Refining an antibody Fv against a DUF5069 protein

The starting design is an antibody Fv that sits against helices and loops of a DUF5069 domain-containing protein from Roseimicrobium sp. ORNL1. Every structure and binding outcome here is computed, and none is measured.

Target sequence: MNPPQRSPREKVGGLFYFGRMLDKIRVHQRGELPEEYHPNFGLAIGMDGRMCSYLGVAFAEVCTRVQQGGTDEEILAWCCEHSGFQLTEERVYIWNEFARKVGWNDLPGRFLRRVKAEDGLADRDDLVTAFEIIDFREGRAK

Starting design: VH: EVQLVQSGAEVKKPGASVKVSCKASGYTFTNDYIHWVRQAPGQGLEWMGRIKGSNGATNYAQKFQGRVTMTRDTSISTAYMELSRLRSDDTAVYYCARYSIMYWGQGTLVTVSS VL: QSVLTQPPSVSEAPRQRVTISCSGSSSNFEGSSIHWYQQLPGKAPKLLIYYSAIRAAGVSDRFSGSKSGTSASLAISGLQSEDEADYYCAALDLSTSRWVFGGGTKLTVL

A model of the two together, with the target as the first chain:
Amino acid sequence: MNPPQRSPREKVGGLFYFGRMLDKIRVHQRGELPEEYHPNFGLAIGMDGRMCSYLGVAFAEVCTRVQQGGTDEEILAWCCEHSGFQLTEERVYIWNEFARKVGWNDLPGRFLRRVKAEDGLADRDDLVTAFEIIDFREGRAK
Amino acid sequence: EVQLVQSGAEVKKPGASVKVSCKASGYTFTNDYIHWVRQAPGQGLEWMGRIKGSNGATNYAQKFQGRVTMTRDTSISTAYMELSRLRSDDTAVYYCARYSIMYWGQGTLVTVSS
Amino acid sequence: QSVLTQPPSVSEAPRQRVTISCSGSSSNFEGSSIHWYQQLPGKAPKLLIYYSAIRAAGVSDRFSGSKSGTSASLAISGLQSEDEADYYCAALDLSTSRWVFGGGTKLTVL
Repeated sequence: MNPPQRSPREKVGGLFYFGRMLDKIRVHQRGELPEEYHPNFGLAIGMDGRMCSYLGVAFAEVCTRVQQGGTDEEILAWCCEHSGFQLTEERVYIWNEFARKVGWNDLPGRFLRRVKAEDGLADRDDLVTAFEIIDFREGRAK
Repeated sequence: EVQLVQSGAEVKKPGASVKVSCKASGYTFTNDYIHWVRQAPGQGLEWMGRIKGSNGATNYAQKFQGRVTMTRDTSISTAYMELSRLRSDDTAVYYCARYSIMYWGQGTLVTVSS
Repeated sequence: QSVLTQPPSVSEAPRQRVTISCSGSSSNFEGSSIHWYQQLPGKAPKLLIYYSAIRAAGVSDRFSGSKSGTSASLAISGLQSEDEADYYCAALDLSTSRWVFGGGTKLTVL
């Protein structure tokens, strides 16, 4: 499957995941997001929800803003202005260190292990974090 | 334009089986699940299960385990729902749906009577 | 059993506003998105709202959705006679990956 969205490791404004979230929104608004991604779309306890919560915006508001078009950088700037979030080097660092470790020794990790088992990947002990699992499933990693 | 076109109405006797088809067009059939939802006369909507277009993997509602079988034929972009050991309370309109139940077929009335 | 509870009926006068509630019985629905459907007599259900608050294409802005915790609401403003229908909520139970529908709400416009 050729994934319609970029890797969560690609950065916008220094932030992991933000660009991937925008790709998912754009693809979904065209009716083209594969259904397997739908349960996590905007999910409050998933990466979309956490990215939005960190920036102080509601996911539905971001969806509305994306529908109006513009670059990734313009939409990030809108998020920051809308919520009053100051995008500093420290806040980028904190998000990125959290995001790249989601699934390691944490509550999301229990959910990810169940998903791995359902997909026949239970033996892949090297695939622990959400980023690792996503990039493996989408063919960017082996 | 996405379309889900279902087979025509059926009349069955108790104990028989029924197989309803759902032909999909206007999207890549293998990207999605086909869901089946039924509605008895005067009653609400009831999710029966789903089948993944790409690999045929199924997830059935507990109520229908052992009686329902969902299959698909990717060469003609068609999903099927078969319900066995029919009872009179299986009389309902059976719908197929896709894209997390956002697009619906027209429905197929199945009447189970003696 | 249904784990999404809706009132069986609601009614309100034309041009007024009505809300229809959808209450989940457990935390299994707290993070889940709610879809709302309208079913006119004799018709297949039609999607109104998906992911709790996003209107489907072609749906009037008189329809809006919101969610707080395990509870969701569909609001219809400027009620018209053609809004008389049955309304259903649905959500994915995250623990089983199975969809659940609410029992439905019959809307009567005075």

Binder residues carry the prefix H: (heavy chain) or L: (light chain), while target residues have none. Numbering is sequential along each chain.

In CDR-H3, H:Tyr99 lies against His28, Gly31 and His38, and H:Ser100 hydrogen-bonds to His38. Their backbones bond to Glu35, as do the H:Tyr33 backbone and the H:His35 side chain. H:Lys52 forms a salt bridge with Glu36. L:Tyr51 rests on His28 and Phe41, hydrogen-bonding to the former, and L:Leu92 meets Pro39.

Trial 1. With H:Ser54Lys/H:Tyr99His, predicted binding rises sharply over the start. Histidine keeps the tyrosine's ring contacts, giving up hydrogen bonds to His28 and the Glu32 backbone while bonding to His38. H:Arg98 and H:Tyr103 now reach Gly31. Position H:54 has no steady contact before or after, but neither substitution can be credited alone. This variant becomes the reference, the best design so far, on which subsequent trials are built and judged.

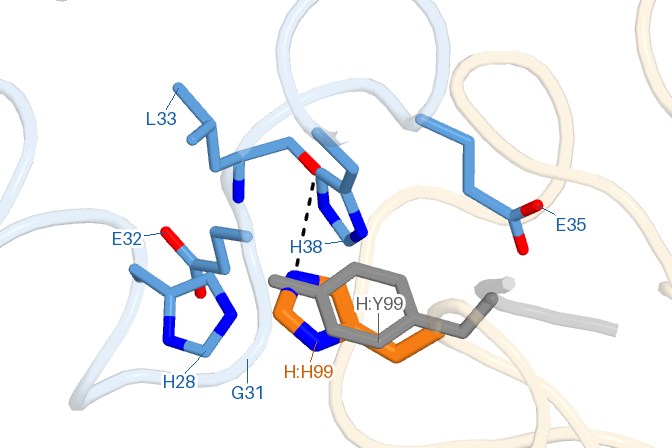
H:Tyr99His among His28, Gly31, Glu35 and His38, with the old side chain gray, the new one orange and target residues blue. Each close-up shows one of several predicted models, with close polar atoms joined by dashes; only those that persist from model to model count as bonds in the text.

Trial 2. L:Gly31Tyr/L:Ser33Asn/L:Tyr50Asn, compared with the reference, is predicted to enhance affinity. L:Tyr31 reaches Ile45, where glycine only grazed Leu43, and L:Asn33 brushes His38, Pro39 and Phe41. Framework position L:50 largely withdraws from His28, while H:Arg50 gains a salt bridge to Glu35. Covering the hydrophobic Ile45 may contribute. All three substitutions are carried forward.

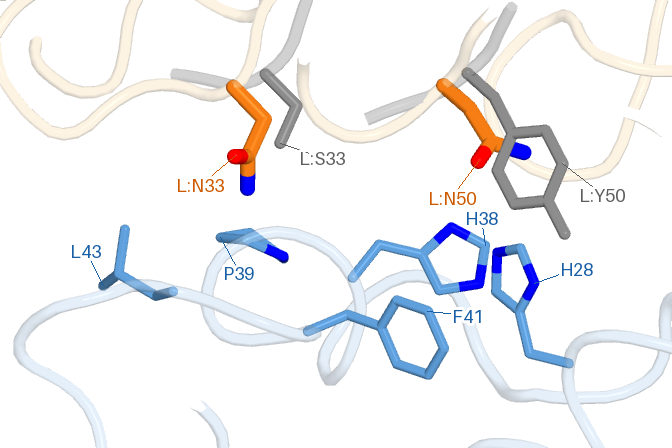
L:Tyr50Asn and L:Ser33Asn, shown with His28, His38, Pro39 and Phe41.

Trial 3. The binder bearing L:Tyr51Thr is expected to hold the target less well than the reference. The tyrosine contacts Phe41 and both touches and hydrogen-bonds to His28 and His38. Threonine retains only Phe41, probably because it is too short to span this patch. The reference stands.

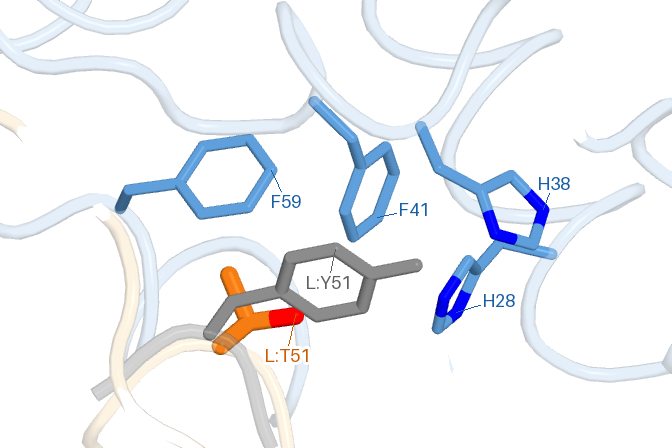
L:Tyr51Thr, shown with His28, His38 and Phe41.

Trial 4. The binder bearing L:Tyr51Met is predicted to underperform the reference by a wide margin. Methionine reaches His38 and Phe41 but loses His28 and the tyrosine's hydrogen bonds. A flexible hydrophobic chain seems a poor replacement for a ring tipped with a hydroxyl, and tyrosine stays.

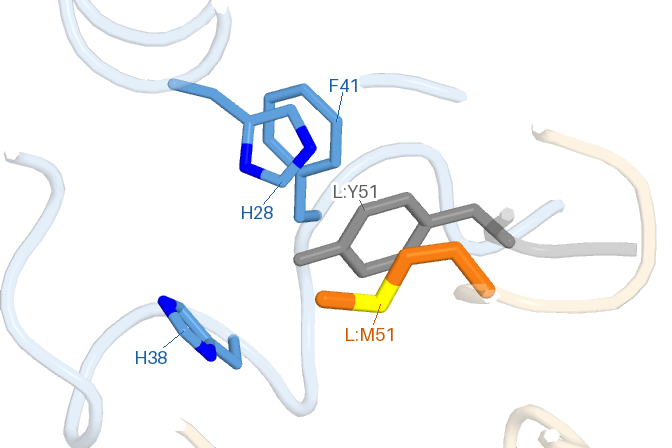
L:Tyr51Met beside His28, His38 and Phe41.

Trial 5. The H:Ser100Asp/L:Leu92Phe/L:Leu94Phe variant is expected to bind far more weakly than the reference. It cannot be placed reliably on the target, so its contacts are unknown. Aspartate would put a negative charge beside Glu35, and the phenylalanines might crowd Pro39, which the leucines only skim. The causes cannot be separated, and the set is dropped.

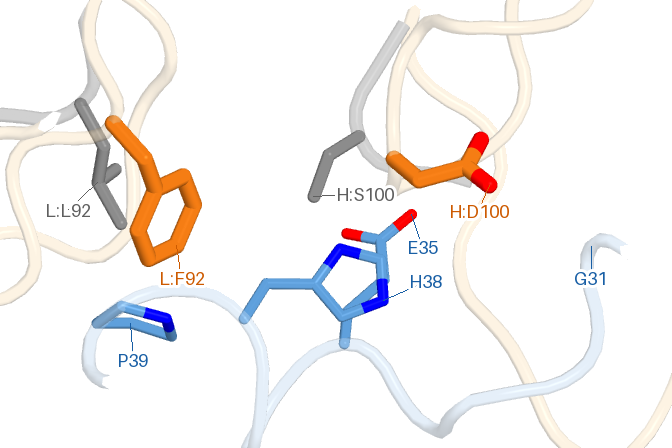
H:Ser100Asp and L:Leu92Phe, overlaid on the reference's pose, with Glu35, His38 and Pro39.

Trial 6. With H:Gly53Ala/H:His99Tyr, predicted binding goes up. The restored tyrosine exchanges a hydrogen bond to His38 for one to the His28 backbone. H:Ala53 makes no steady contact, but H:Asn31 now engages Pro34 and Glu35, and the H:Tyr33 backbone bonds to Glu35. Alanine may steady the neighboring loops, so the result need not mean that tyrosine surpasses histidine. Both substitutions enter the reference.

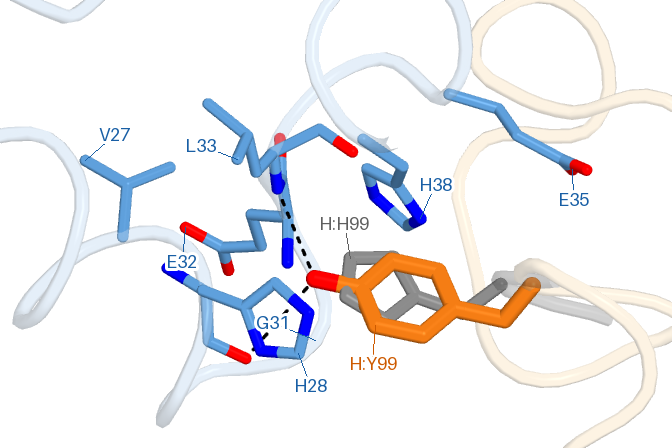
H:His99Tyr among His28, Gly31, Glu32, Leu33 and His38.

Trial 7. H:Ser100Pro is predicted to reduce affinity greatly relative to the reference. Serine bonds to Glu35 through its backbone and to Glu35 and His38 through its hydroxyl. Proline touches both residues but has neither an amide hydrogen nor a hydroxyl, which likely explains the loss. Serine is retained.

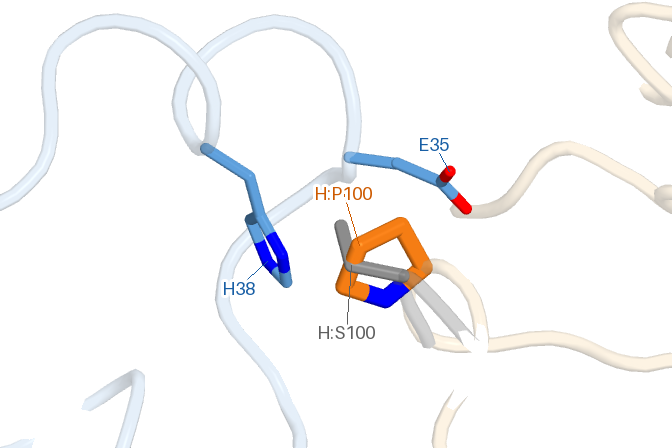
H:Ser100Pro beside Glu35 and His38.

Trial 8. The binder bearing H:Lys54Met/L:Ala53Pro is modelled as gripping the target less well than the reference. Proline sits more firmly against Ala60, and H:54 still lacks steady contact. However, L:Tyr51 loses its hydrogen bond to His28, and H:Tyr99 trades its bond to the Glu32 backbone for one to the His28 side chain. Proline may disturb CDR-L2, or the lysine's charge may matter near this acidic site. Neither substitution is kept.

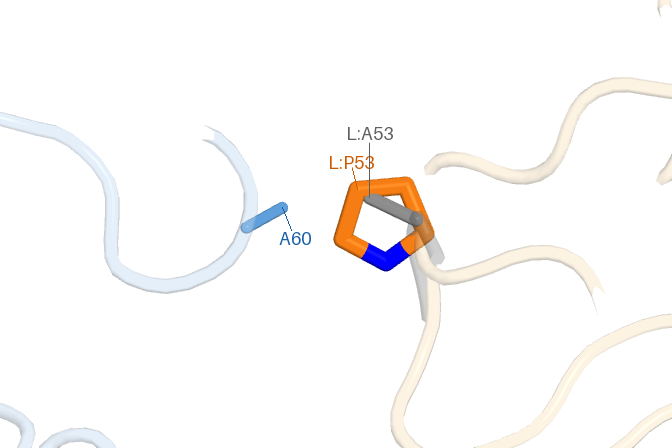
L:Ala53Pro beside Ala60.

Trial 9. The binder bearing H:Tyr99Thr/L:Ile54Val falls far short of the reference in predicted binding. No dependable pose emerges. Both substitutions shrink contacting side chains: the ring against His28, Gly31 and His38, and the isoleucine against Phe59, Ala60 and Cys63. Either loss could matter, and the reference is unchanged.

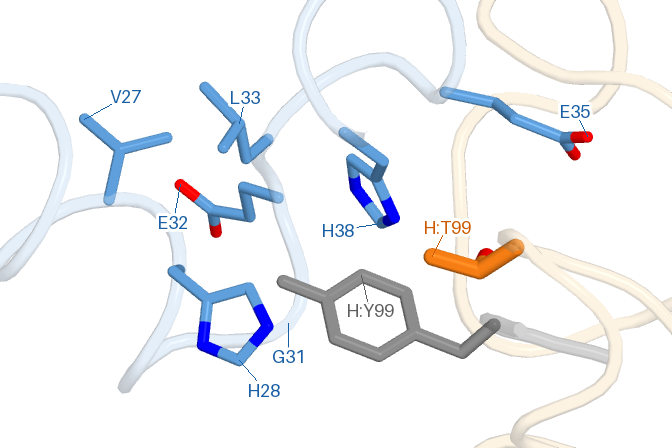
H:Tyr99Thr, shown with His28, Gly31, Glu35 and His38.

Trial 10. The L:Tyr31Asp/L:Asn33Ser/L:Asn50Tyr variant is expected to show weaker binding than the reference. Aspartate only skims Leu43, Ala44 and Ile45, serine loses the light contact with the Phe41 loop, and L:Tyr50 merely brushes His28. A charge plausibly suits the Ile45 patch less than a ring does, though the two reversions may share responsibility. The variant is set aside.

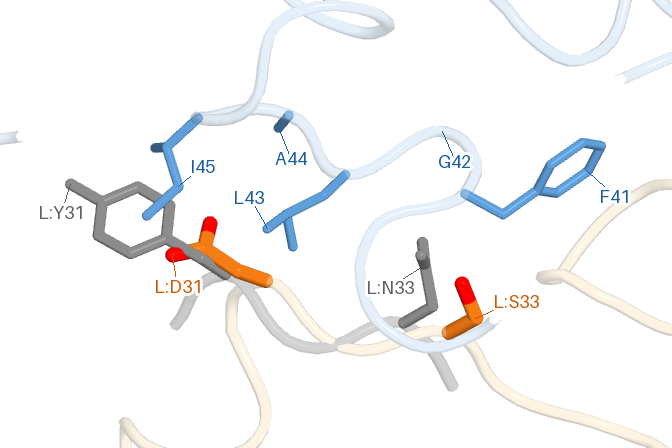
L:Tyr31Asp and L:Asn33Ser along the target segment from Phe41 to Ile45.

Trial 11. With H:Tyr99Trp/L:Tyr51His/L:Leu94Tyr, computed binding drops steeply. L:Tyr94 adds contacts with Pro39 and Phe111, and the other new rings hydrogen-bond to His38. Yet H:99 loses its bonds to the His28 and Glu32 backbones, L:51 its bond to His28, and H:Ser100 its side-chain bond to Glu35. The added contacts apparently cannot repay this disruption, and the reference stays.

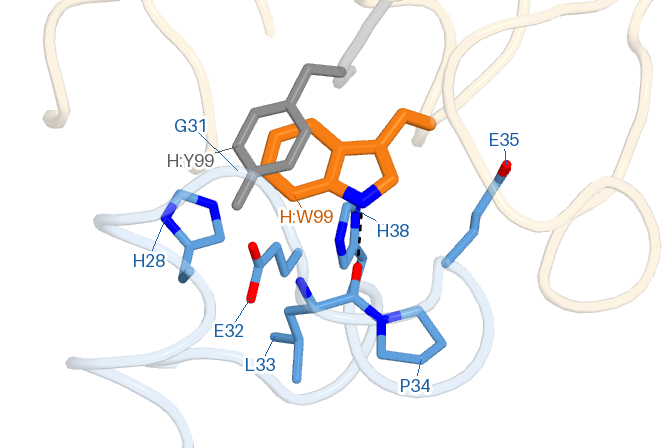
H:Tyr99Trp among His28, Gly31, Leu33 and His38.

Trial 12. L:Tyr31Trp/L:Ile54Tyr, compared with the reference, is predicted to reduce affinity severely. Tryptophan maintains the Ile45 contact, but L:Tyr54 leaves Phe59 and Cys63 and scarcely reaches Ala60. H:Tyr99 also loses bonds to the His28 and Glu32 backbones. A poor fit at L:54 is plausible, although not isolated. Both substitutions are discarded.

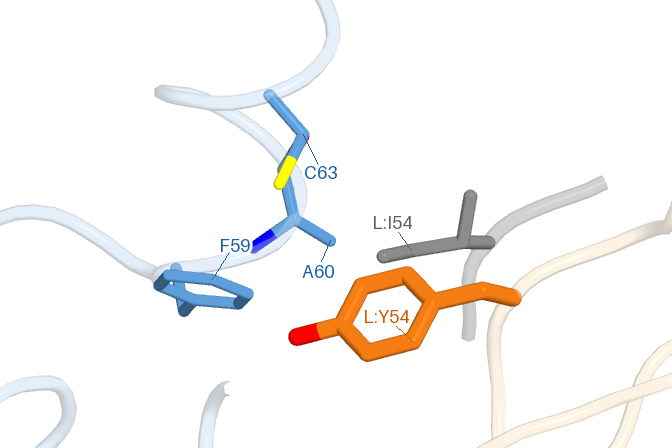
L:Ile54Tyr, shown with Phe59, Ala60 and Cys63.

Trial 13. The binder bearing H:Met102Ala is predicted to hold the target better than the reference. Methionine leans on His28, whereas alanine has no steady contact, so the contacts do not explain the gain. A smaller side chain may relieve crowding around CDR-H3. This variant becomes the reference.

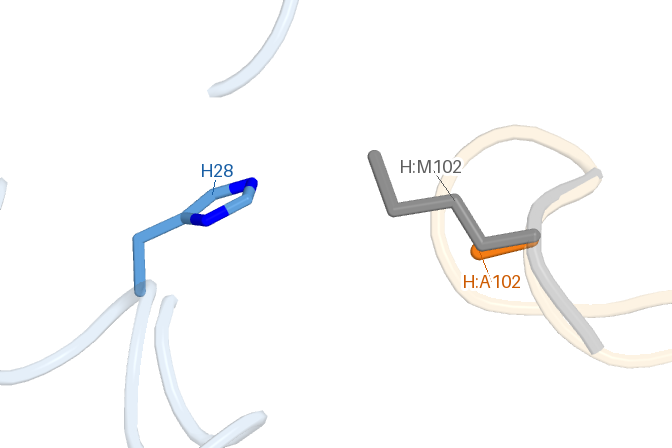
H:Met102Ala, shown with His28.

Trial 14. The binder bearing H:Tyr99Gly/L:Asn33Ser is predicted to underperform the reference badly. Glycine preserves the backbone bond to Glu35 but none of the side-chain contacts, and serine loses the asparagine's hydrogen bond to the Phe41 backbone. The vacated ring site is a likely cost, though both substitutions may contribute. Neither is adopted.

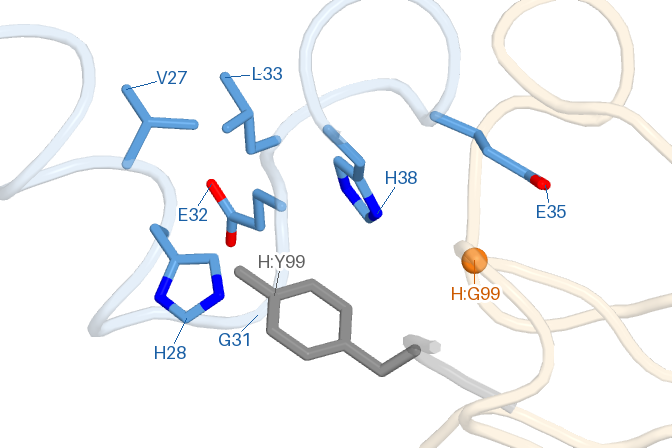
H:Tyr99Gly, shown with His28, Gly31, Glu35 and His38.

Trial 15. The L:Tyr31Phe variant is expected to bind about on par with the reference. Either ring lies against Ile45, suggesting that hydrophobic surface matters here and the hydroxyl is dispensable. The reference keeps tyrosine.

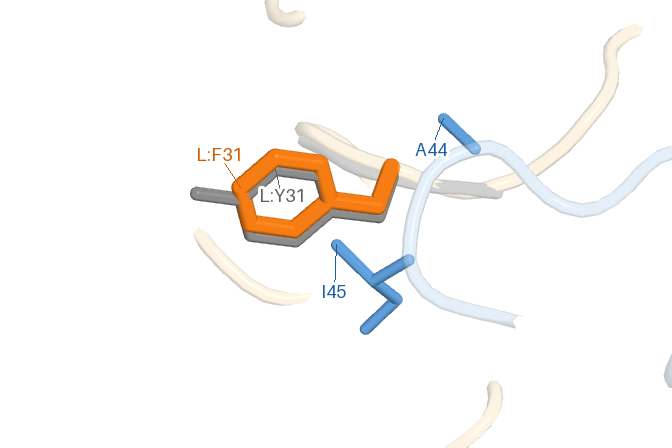
L:Tyr31Phe beside Ala44 and Ile45.

Trial 16. With H:Asn31Asp/L:Asn33Phe/L:Tyr51Leu, predicted binding falls sharply. H:Asp31 preserves the contacts with Pro34 and Glu35 but brings negative charge to an acidic stretch. L:Phe33 touches Gly42 instead of bonding to the Phe41 backbone, and L:Leu51 keeps Phe41 but loses His28. That last loss echoes trials 3 and 4 and probably contributes. The reference stands.

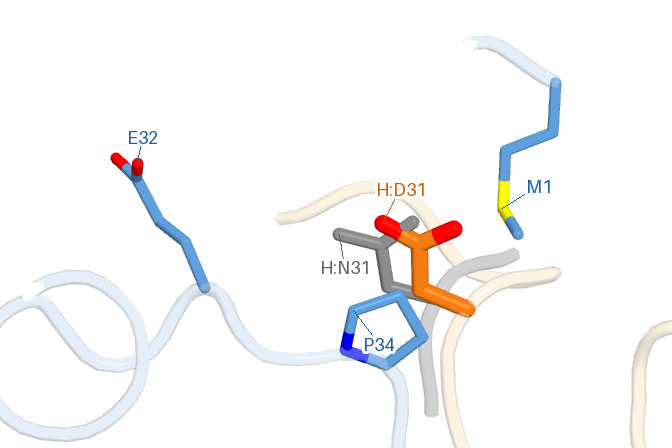
H:Asn31Asp, shown with Met1, Glu32 and Pro34.

Trial 17. H:Tyr33His/L:Tyr51Arg is predicted to lower affinity far below that of the reference. Histidine preserves the contacts with Glu35, while arginine lies against His38 and Phe41 and abandons His28. L:Ile54 also slips off Phe59 and Ala60. The earlier single substitutions point toward L:51 without clearing H:33, and neither change is kept.

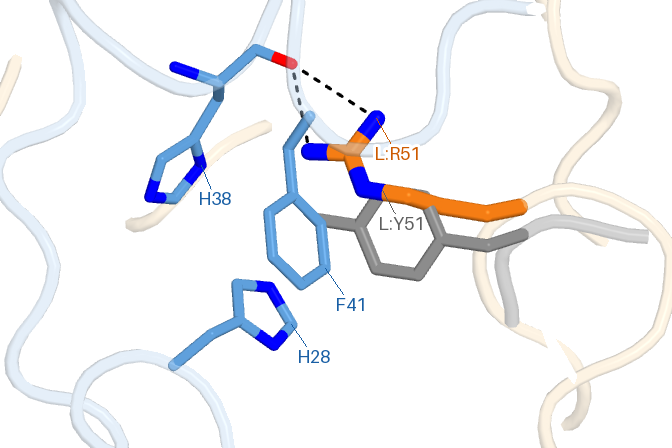
L:Tyr51Arg, shown with His28, His38 and Phe41.

The best design is that of trial 13, predicted to bind far better than the start, with a confidently modelled interface. It carries H:Gly53Ala/H:Ser54Lys/H:Met102Ala and L:Gly31Tyr/L:Ser33Asn/L:Tyr50Asn.

Final design: VH: EVQLVQSGAEVKKPGASVKVSCKASGYTFTNDYIHWVRQAPGQGLEWMGRIKAKNGATNYAQKFQGRVTMTRDTSISTAYMELSRLRSDDTAVYYCARYSIAYWGQGTLVTVSS VL: QSVLTQPPSVSEAPRQRVTISCSGSSSNFEYSNIHWYQQLPGKAPKLLINYSAIRAAGVSDRFSGSKSGTSASLAISGLQSEDEADYYCAALDLSTSRWVFGGGTKLTVL

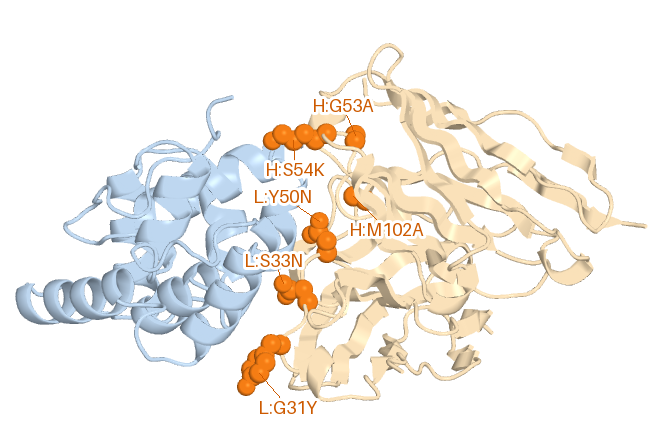
The final complex, with the target pale blue, the binder pale orange and side chains that differ from the start as orange spheres.

Against this target, the predictions favor an interface centered on H:99, H:100 and L:51. They favor tyrosine or histidine at H:99, against His28, Gly31 and His38, and serine at H:100, offering its amide to Glu35 and its hydroxyl to Glu35 and His38. At L:51 they favor tyrosine, which bridges His28 and Phe41; every variant replacing it loses the hydrogen bond to His28 and fares worse.

Around this center, the favored designs have a small residue at H:102 and tyrosine or phenylalanine at L:31 over Ile45. Combined substitutions suggest, less firmly, asparagine at L:33 for the Phe41 backbone and isoleucine at L:54 for Phe59, Ala60 and Cys63. The predictions argue against proline at H:100 and, more tentatively, against a small residue at H:99, negative charge near Glu35 or Ile45, and larger rings that add contact at the expense of the central hydrogen bonds.